A binder for this type I neck protein, from an unclassified Caudoviricetes virus, has two chemical problems to solve at once. The site includes an exposed strand edge, whose backbone offers hydrogen bonds, and helices lined with nonpolar side chains. Covering both means burying greasy surface without stranding polar groups away from water.

Target sequence: MRDMNELAEMLERGLEAWQSEIFEREALKIGRHAVDSVKAVTPVVTGHLRRNWYNEVTKEGNDYIIWIKNNVVYGPAVNYGRRTKNGGMTRGQYMLETGIENYKQSAYENDINAMILALQGAFNA

Starting binder, a 92-residue minibinder: MSENDKRLNARIILLFKNLPLKKTKKAMAEGVKELAEKQFGFEVEEVEVKFLDEDGNEIDPEEEDEDVKRIRIRVRVLVGGELKEIEVEQER

The predicted pose of the binder on its target:
Amino acid sequence: MRDMNELAEMLERGLEAWQSEIFEREALKIGRHAVDSVKAVTPVVTGHLRRNWYNEVTKEGNDYIIWIKNNVVYGPAVNYGRRTKNGGMTRGQYMLETGIENYKQSAYENDINAMILALQGAFNA
Amino acid sequence: MSENDKRLNARIILLFKNLPLKKTKKAMAEGVKELAEKQFGFEVEEVEVKFLDEDGNEIDPEEEDEDVKRIRIRVRVLVGGELKEIEVEQER
């Protein structure tokens, strides 16, 4: 039998899911879409640099931090440029910054709206 | 700066306040109303959702710089003509 106490318990569970698993799930989706945008502007020679973009989500207090990362050793040289043997400097590609900005100008708002819709559903799952 | 600090990374910080709070508040109230009506069969008179600061004051949903510290949901229903109320609150 369902009563007011059971309703209160379901509201509490919905808020817990809302603040934790749903937020984390949506943060991972944002990270994946941001990674896709960075990949799209990454120079392709062998594909190694492009394939090695990834995202991680960490929690600091109640804030979710979405990391876009690449551990390829020469990645910084490609992204920011490097000094050459002749004393010059190669032009940075800035794929990390450009890809993130492209994502923010395109799909980011839609992903935030989808997050709000998912959070609305937390109480009816 | 260590060698590891030279690897490529960037961050996007997802804060609760990055959500449009007015729209989020409305979506939460609709979800709660649907739960009470469809799963419990209650006649819902009111769902009130408040986003609260550290001092327990309601945050203006238009304010971008306020940090949501608590979320309060109050539901008022009619059961057999009698008004009943529950309230839940969680820290963020």
């Amino acid at each position: 039998m369902r009563d007011m106490n059971e309703l209160a318990e379901m509201l509490e569970r919905g808020l817990e899911a809302w603040q934790s698993e749903i937020f984390e799930r949506e943060a991972l989706k944002i990270g994946r879409h941001a990674v896709d945008s960075v990949k799209a502007v990454t120079p392709v020679v062998t594909g190694h640099l492009r394939r090695n973009w990834y995202n991680e989500v960490t929690k600091e207090g109640n804030d979710y931090i979405i990391w876009i990362k690449n551990n390829v050793v020469y990645g910084p040289a490609v992204n920011y440029g490097r000094r050459t043997k002749n004393g010059g400097m190669t032009r940075g590609q800035y794929m990390l910054e450009t890809g993130i900005e492209n994502y923010k100008q395109s799909a980011y708002e839609n992903d935030i709206n989808a997050m709000i819709l998912a959070l609305q559903g937390a109480f009816n799952a | 700066m260590s060698e590891n600090d030279k690897r490529l990374n960037a961050r996007i910080i997802l804060l609760f306040k990055n959500l449009p709070l007015k729209k989020t508040k409305k979506a939460m109230a609709e979800g709660v109303k649907e739960l009470a009506e469809k799963q419990f069969g209650f006649e819902v008179e009111e769902v009130e959702v408040k986003f609260l600061d550290e001092d327990g004051n309601e945050i203006d949903p238009e304010e971008e710089d306020e940090d949501v510290k608590r979320i309060r949901i109050r539901v008022r229903v009619l059961v057999g003509g009698e008004l009943k109320e529950i309230e839940v609150e969680q820290e963020r």

The binder's first strand pairs with the target's strand, while its helix and later strands lie against the target's helices. All structures here are predicted, and every outcome comes from comparing models, with nothing measured. Each variant is judged against the parent sequence, the best design up to that point. Changes are always in the binder, and target residues are labelled as such.

## Variant 1: positions 12, 35 and 40

Changing Ile12 to Leu, Leu35 to Phe and Phe40 to Tyr weakens the modelled interaction. On the first strand, Leu12 keeps its backbone pairing with target Ile66 and adds contact with target Tyr103. In the helix, both replacements retain their nonpolar neighbours, but position 35 loses a backbone hydrogen bond to target Asn124. The bulkier side chains may displace the helix a little, though no single change can be blamed.

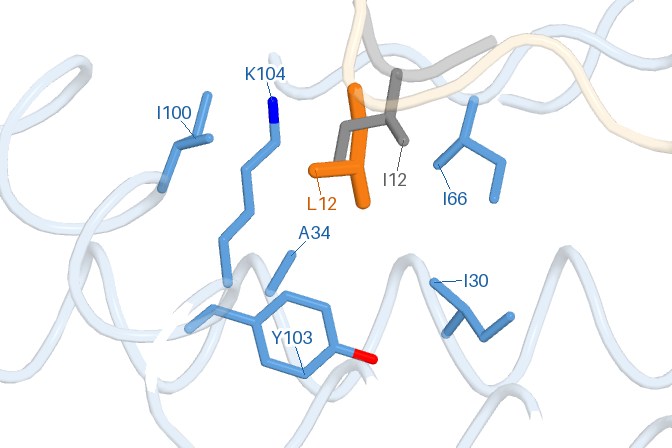
Ile12 to Leu near target Ile66, Ile100 and Tyr103, with the old side chain gray, the new one orange and target residues blue. Each close-up shows one of several predicted models, with close polar atoms joined by dashes; the discussion ignores those that don't recur across predictions.

## Variant 2: positions 14, 20 and 32

With Leu14 to Trp, Pro20 to Val and Val32 to Ile, the design ranks far worse. Leu14 sits among target Phe23, Ala27, Ile30 and Ile66, and pairs with the backbone of target Tyr64. Trp14 gives up both roles, perhaps because its ring system is too large. Val20 loses target Ile116, while Ile32 keeps the contacts valine had.

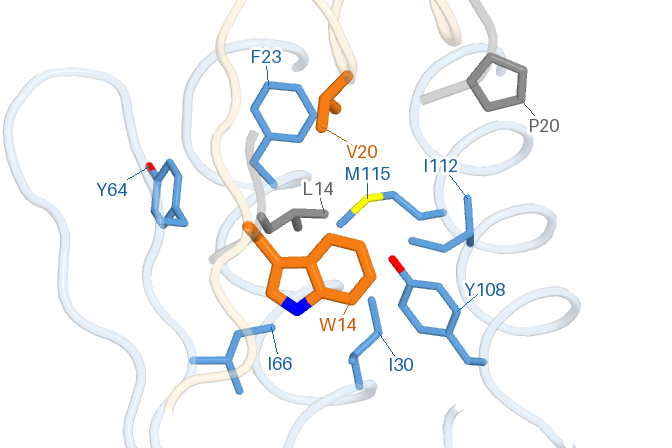
Leu14 to Trp and Pro20 to Val, with target Phe23, Ile30, Tyr64, Ile66 and Ile112.

## Variant 3: positions 14 and 34

Leu14 to Phe and Glu34 to Arg leave the ranking about level, and the parent sequence stays. Phe14 leaves leucine's pocket and only grazes the target strand, while Arg34 loosens the helix's contact with target Asn124. Small gains appear elsewhere, such as binder Phe16 against target Phe23, but the contacts do not really explain why the losses cost so little.

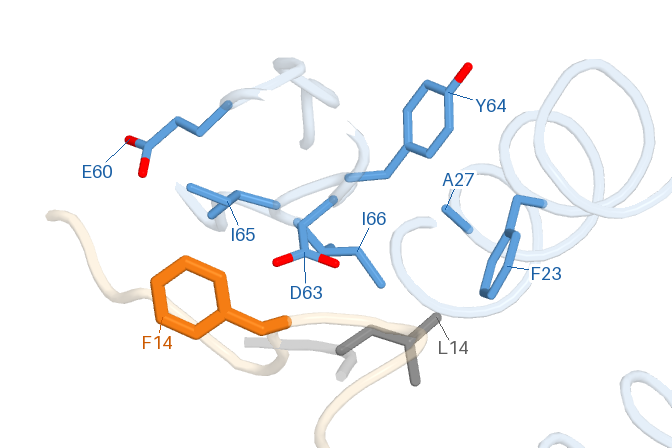
Leu14 to Phe, with target Phe23, Ala27, Tyr64 and Ile66.

## Variant 4: positions 30, 86 and 92

The prediction hardly moves with Glu30 to Asp, Ile86 to Val and Arg92 to Val, so none is kept. Position 30 only brushes target Gln120 either way. On the fourth strand, the shorter Val86 loses target Ala8 but holds target Met4 and Leu7. Val92 trades hydrogen bonds with target Asn62 for contact with target Gln19, suggesting some latitude at the binder's tail.

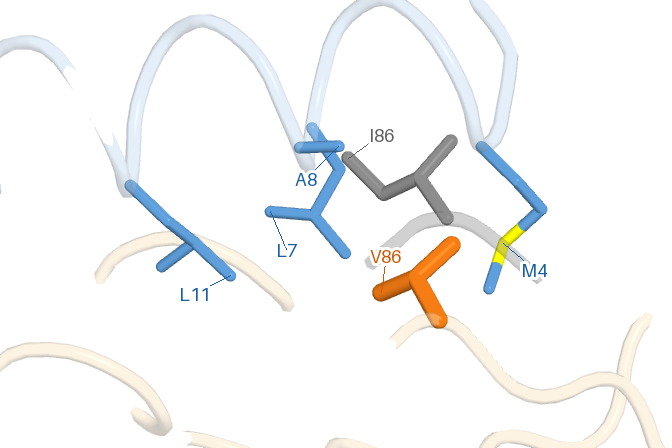
Ile86 to Val beside target Met4, Leu7, Ala8 and Leu11.

## Variant 5: positions 6 and 23

Lys6 to Glu with Lys23 to Arg makes no appreciable difference, and the parent sequence stands. Loop position 6 remains peripheral. In the helix, Arg23 preserves lysine's contacts with target Asn113 and Ile116 and adds a salt bridge to target Glu109. Exposed charge pairs often gain little because water already solvates both partners, which may apply here.

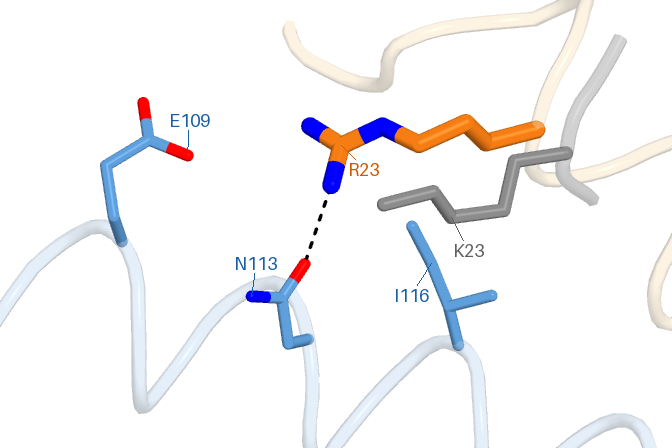
Lys23 to Arg near target Glu109, Asn113 and Ile116.

## Variant 6: positions 9 and 28

Asn9 to Val and Met28 to Asp put the design far behind in the prediction. No reliable placement of the binder emerges, so new contacts cannot be read. In the parent sequence, Asn9 skims the target strand, whereas helix residue Met28 rests against target Leu15 and Phe123. A carboxylate in that oily patch is the likelier cause, although it is not tested alone.

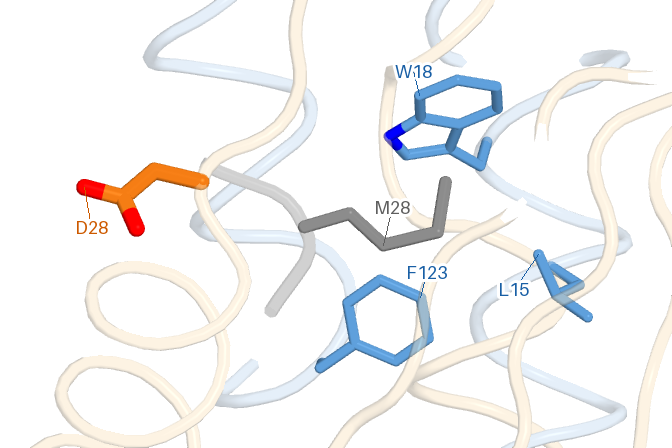
Met28 to Asp, with the variant laid onto the earlier design's pose, near target Leu15, Trp18 and Phe123.

## Variant 7: positions 27 and 40

The modelled interaction gets much weaker with Ala27 to Asp and Phe40 to Ile. Asp27 keeps target Gln120 but loses target Ile116, a poor neighbour for a charge. Ile40 loses target Glu6 while retaining target Arg2, Leu7 and Met10. The helix also lets go of target Asn124, so the disturbance seems to spread beyond the changed side chains.

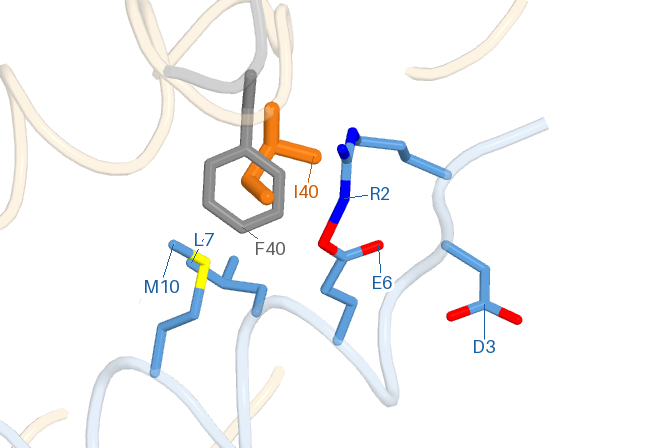
Phe40 to Ile among target Arg2, Glu6, Leu7 and Met10.

## Variant 8: positions 36 and 40

Ala36 to Lys together with Phe40 to Tyr is expected to hurt. Lys36 gains a backbone hydrogen bond to target Asn124, but positions 35, 36 and 40 all lose target Leu7, and Tyr40 retains only target Met10. Since tyrosine keeps its contacts in variant 1, the long, charged lysine replacing a small alanine may be what unseats this end of the helix.

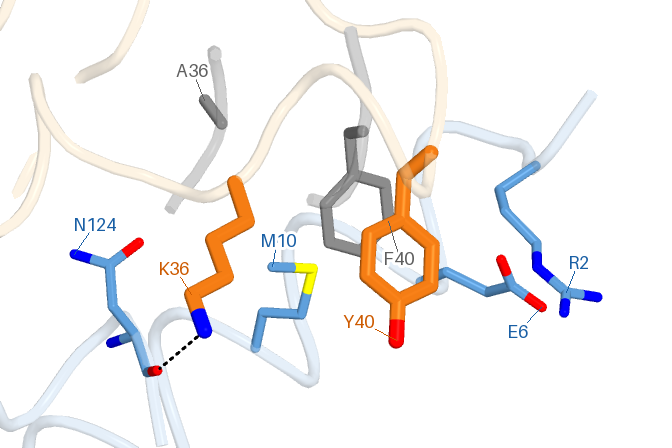
Phe40 to Tyr and Ala36 to Lys, with the old binder laid onto the new pose, near target Arg2, Glu6, Met10 and Asn124.

## Variant 9: positions 23 and 90

Lys23 to Arg and Gln90 to Ala rank about even with the parent sequence and are not adopted. Arg23 again reaches target Glu109. On the fourth strand, Ala90 keeps contact with target Leu15 but drops hydrogen bonds to target Gln19 and the backbone of target Glu12 and Glu16. Those bonds may do little more than replace bonds to water.

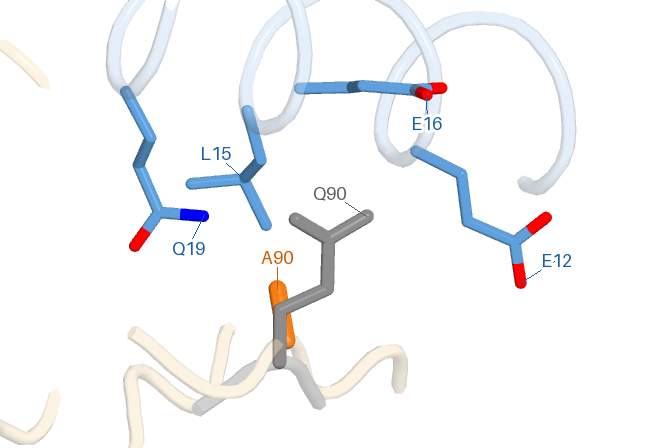
Gln90 to Ala beside target Glu12, Leu15, Glu16 and Gln19.

## Variant 10: positions 11, 14 and 20

This variant carries Arg11 to Leu, Leu14 to Phe and Pro20 to Ile, and it comes out behind in the prediction. Position 11 moves from target Ile65 and Trp67 to target Leu96. Phe14 leaves the pocket for target Ile65, and Ile20 swaps target Ile116 for target Phe23. Such wholesale partner changes suggest that the first strand and its following loop have shifted.

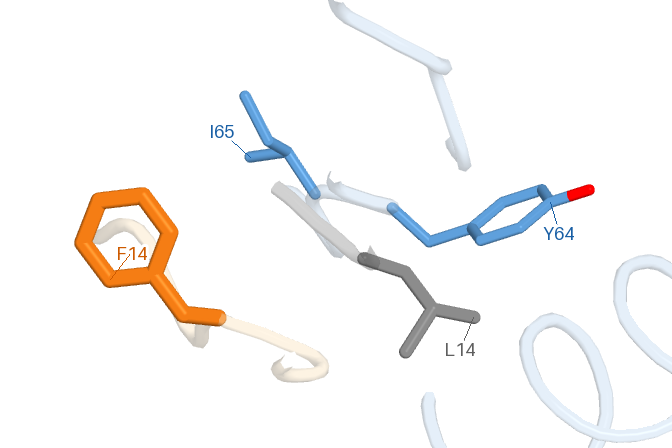
Leu14 to Phe, with the old binder laid onto the new pose, beside target Tyr64 and Ile65.

## Variant 11: positions 15, 24 and 42

Leu15 to Ser, Thr24 to Phe and Phe42 to Gly strengthen the modelled interaction. Loop residue Ser15 hydrogen bonds to target Asp63, a more natural partner for a hydroxyl than for leucine. In the helix, Thr24 touches target Trp18, whereas Phe24 spreads across target Met115, Ile116 and Leu119. Gly42 gives up contact with target Asp3, Met4 and Leu7. The new nonpolar burial plausibly outweighs that loss, but the effects cannot be separated. All three changes enter the parent sequence.

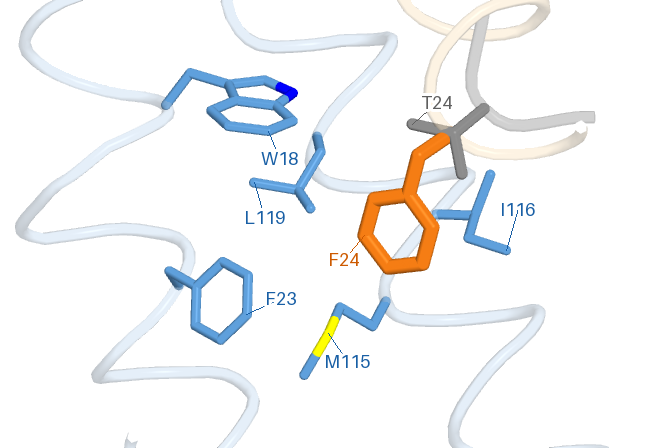
Thr24 to Phe among target Trp18, Phe23, Met115, Ile116 and Leu119.

## Variant 12: positions 14, 18 and 86

Against the updated parent sequence, Leu14 to Phe, Asn18 to Val and Ile86 to Val rank far worse. This time Phe14 stays in the pocket, keeps its backbone pairing and also reaches target Ile112 and Met115. Loop position 18 has no lasting target contact either way, and Val86 again loses target Ala8. The contacts do not explain so large a drop, though valine could strain a loop that suits asparagine.

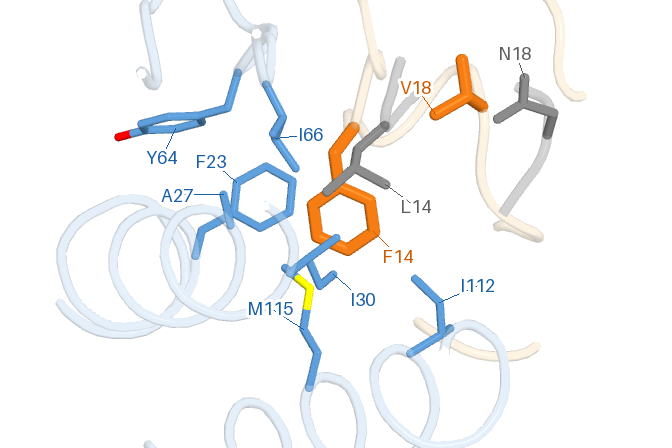
Leu14 to Phe and Asn18 to Val, with target Phe23, Ile30, Ile66, Ile112 and Met115.

## Variant 13: positions 8, 14 and 19

The design falls behind in the prediction with Leu8 to Ile, Leu14 to Gln and Leu19 to Gln. Ile8 keeps most of leucine's surroundings but loses target Tyr80. Gln14 abandons the pocket and its backbone bond to target Tyr64, as might be expected of an amide facing nonpolar walls. Gln19 settles against target Ile112, evidently without making up the difference.

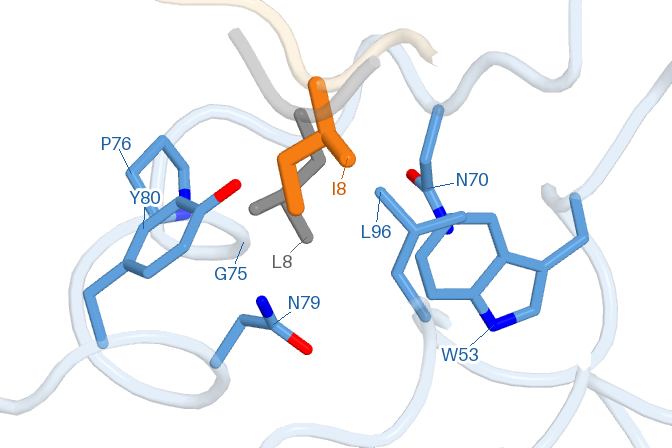
Leu8 to Ile among target Trp53, Pro76, Asn79, Tyr80 and Leu96.

## Variant 14: positions 71, 73 and 85

Ile71 to Thr, Ile73 to Asn and Glu85 to Ile are expected to hurt badly. The third strand's isoleucines together cover target Leu15, Trp18, Gln19 and Phe123, and their smaller, polar replacements make no sustained contact. Position 85 remains marginal. Stripping this nonpolar patch is the probable cause, and it may disturb the binder's own fold too.

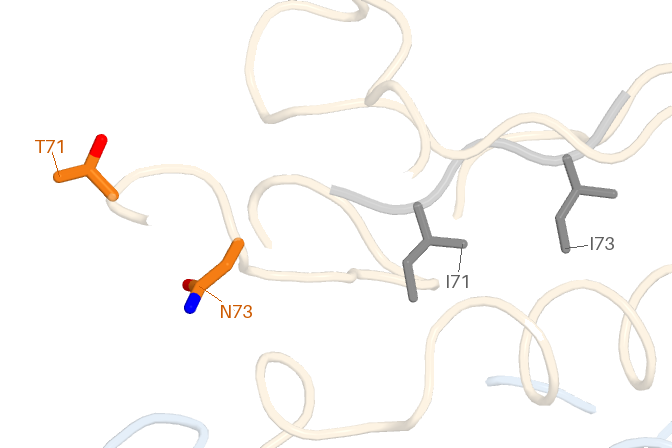
Ile71 to Thr and Ile73 to Asn, with the old binder laid onto the new pose and no target residue close enough to be drawn.

## Variant 15: positions 8 and 13

Leu8 to Lys with Ile13 to Thr gives a weaker modelled interaction. Leu8 nestles among target Trp53, Gly75, Pro76, Asn79, Tyr80 and Leu96. Lys8 keeps only the proline and loses the backbone bond to target Asn70. Thr13 retains isoleucine's contacts, which points to the charge at position 8 as the more likely problem.

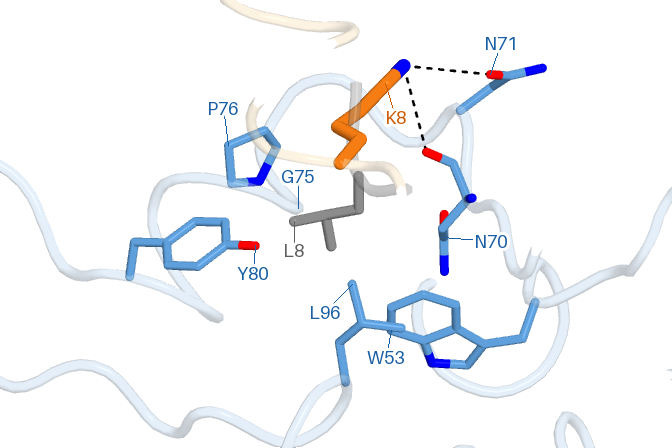
Leu8 to Lys near target Trp53, Asn70, Pro76, Tyr80 and Leu96.

## Variant 16: positions 11 and 18

Pairing Arg11 to Lys with Asn18 to Val ranks worse. Lys11 still lies against target Ile65 and Trp67, and Val18 stays off the target, so these contacts offer little explanation. Arginine's flat guanidinium may suit tryptophan better, or valine may disfavor the loop's shape, a possibility shared with variant 12.

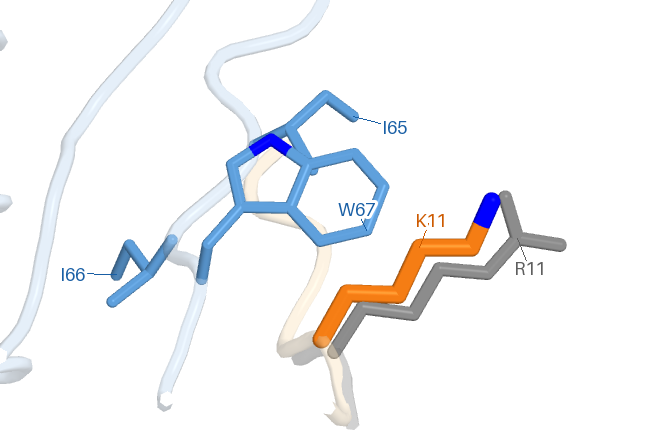
Arg11 to Lys beside target Ile65, Ile66 and Trp67.

## Variant 17: positions 27 and 34

With Ala27 to Ser and Glu34 to Ile, the design comes out ahead in the prediction. In the parent sequence, Ala27 only skims target Ile116 and Gln120. Ser27 sits against Ile116 and hydrogen bonds to its backbone, while its own backbone bonds to Gln120. A small, neutral hydroxyl seems to suit a spot where aspartate loses contact. Ile34 gives up a hydrogen bond to target Asn124, and its contribution is unresolved. Both changes are kept.

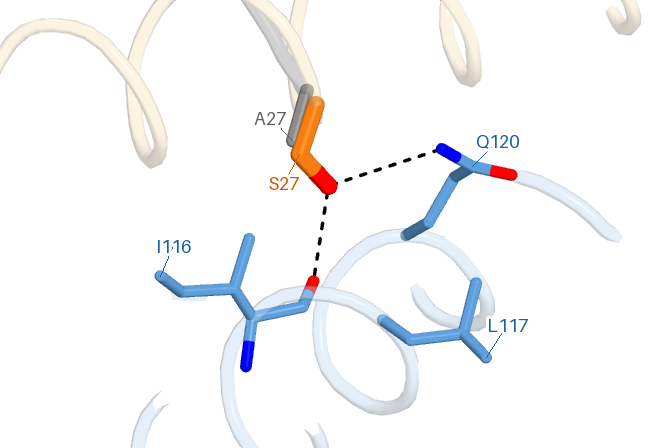
Ala27 to Ser beside target Ile116, Leu117 and Gln120.

## What the predictions favor

The best design is variant 17, which carries Leu15 to Ser, Thr24 to Phe, Ala27 to Ser, Glu34 to Ile and Phe42 to Gly. It ranks far better than the start, with a confidently predicted interface.

Final sequence: MSENDKRLNARIILSFKNLPLKKFKKSMAEGVKILAEKQFGGEVEEVEVKFLDEDGNEIDPEEEDEDVKRIRIRVRVLVGGELKEIEVEQER

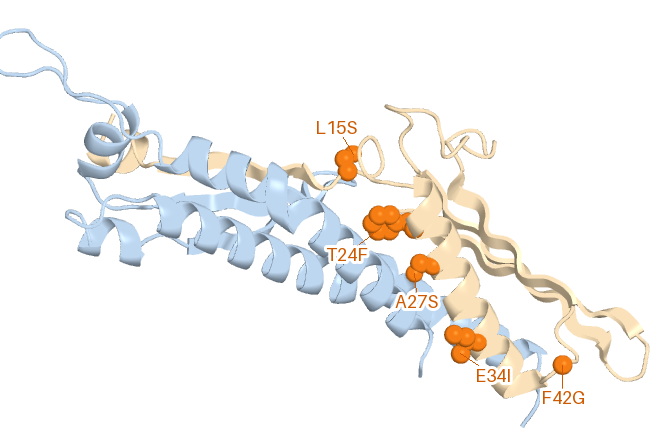
The final complex, with the target pale blue, the binder pale orange and side chains that differ from the start as orange spheres.

Because the changes come in groups, preferences at single positions remain inferences. The predictions favor a first strand that pairs through binder positions 8, 10, 12 and 14 with target Asn70, Ile68, Ile66 and Tyr64. Leucine is the best-supported choice at 8 and 14, with arginine at 11 lying against target Trp67.

Along the target's helices, the models favor continuous nonpolar cover: binder Phe24 against target Trp18, Ile116 and Leu119; Met28, Ile71 and Ile73 around target Leu15; and Leu35, Ala36 and Phe40 over target Leu7. Small hydroxyl side chains fit at 15 and 27, where target Asp63 and the backbone of target Ile116 provide partners. An added salt bridge at 23 brings no evident gain, and the polar contacts at 90 and 92 appear dispensable.

The predictions argue against charges at 8, 27, 28 and 36, polar side chains at 14, 71 and 73, and valine at 18. Aromatic rings at 14 never feature in an improvement, even when they touch more of the target.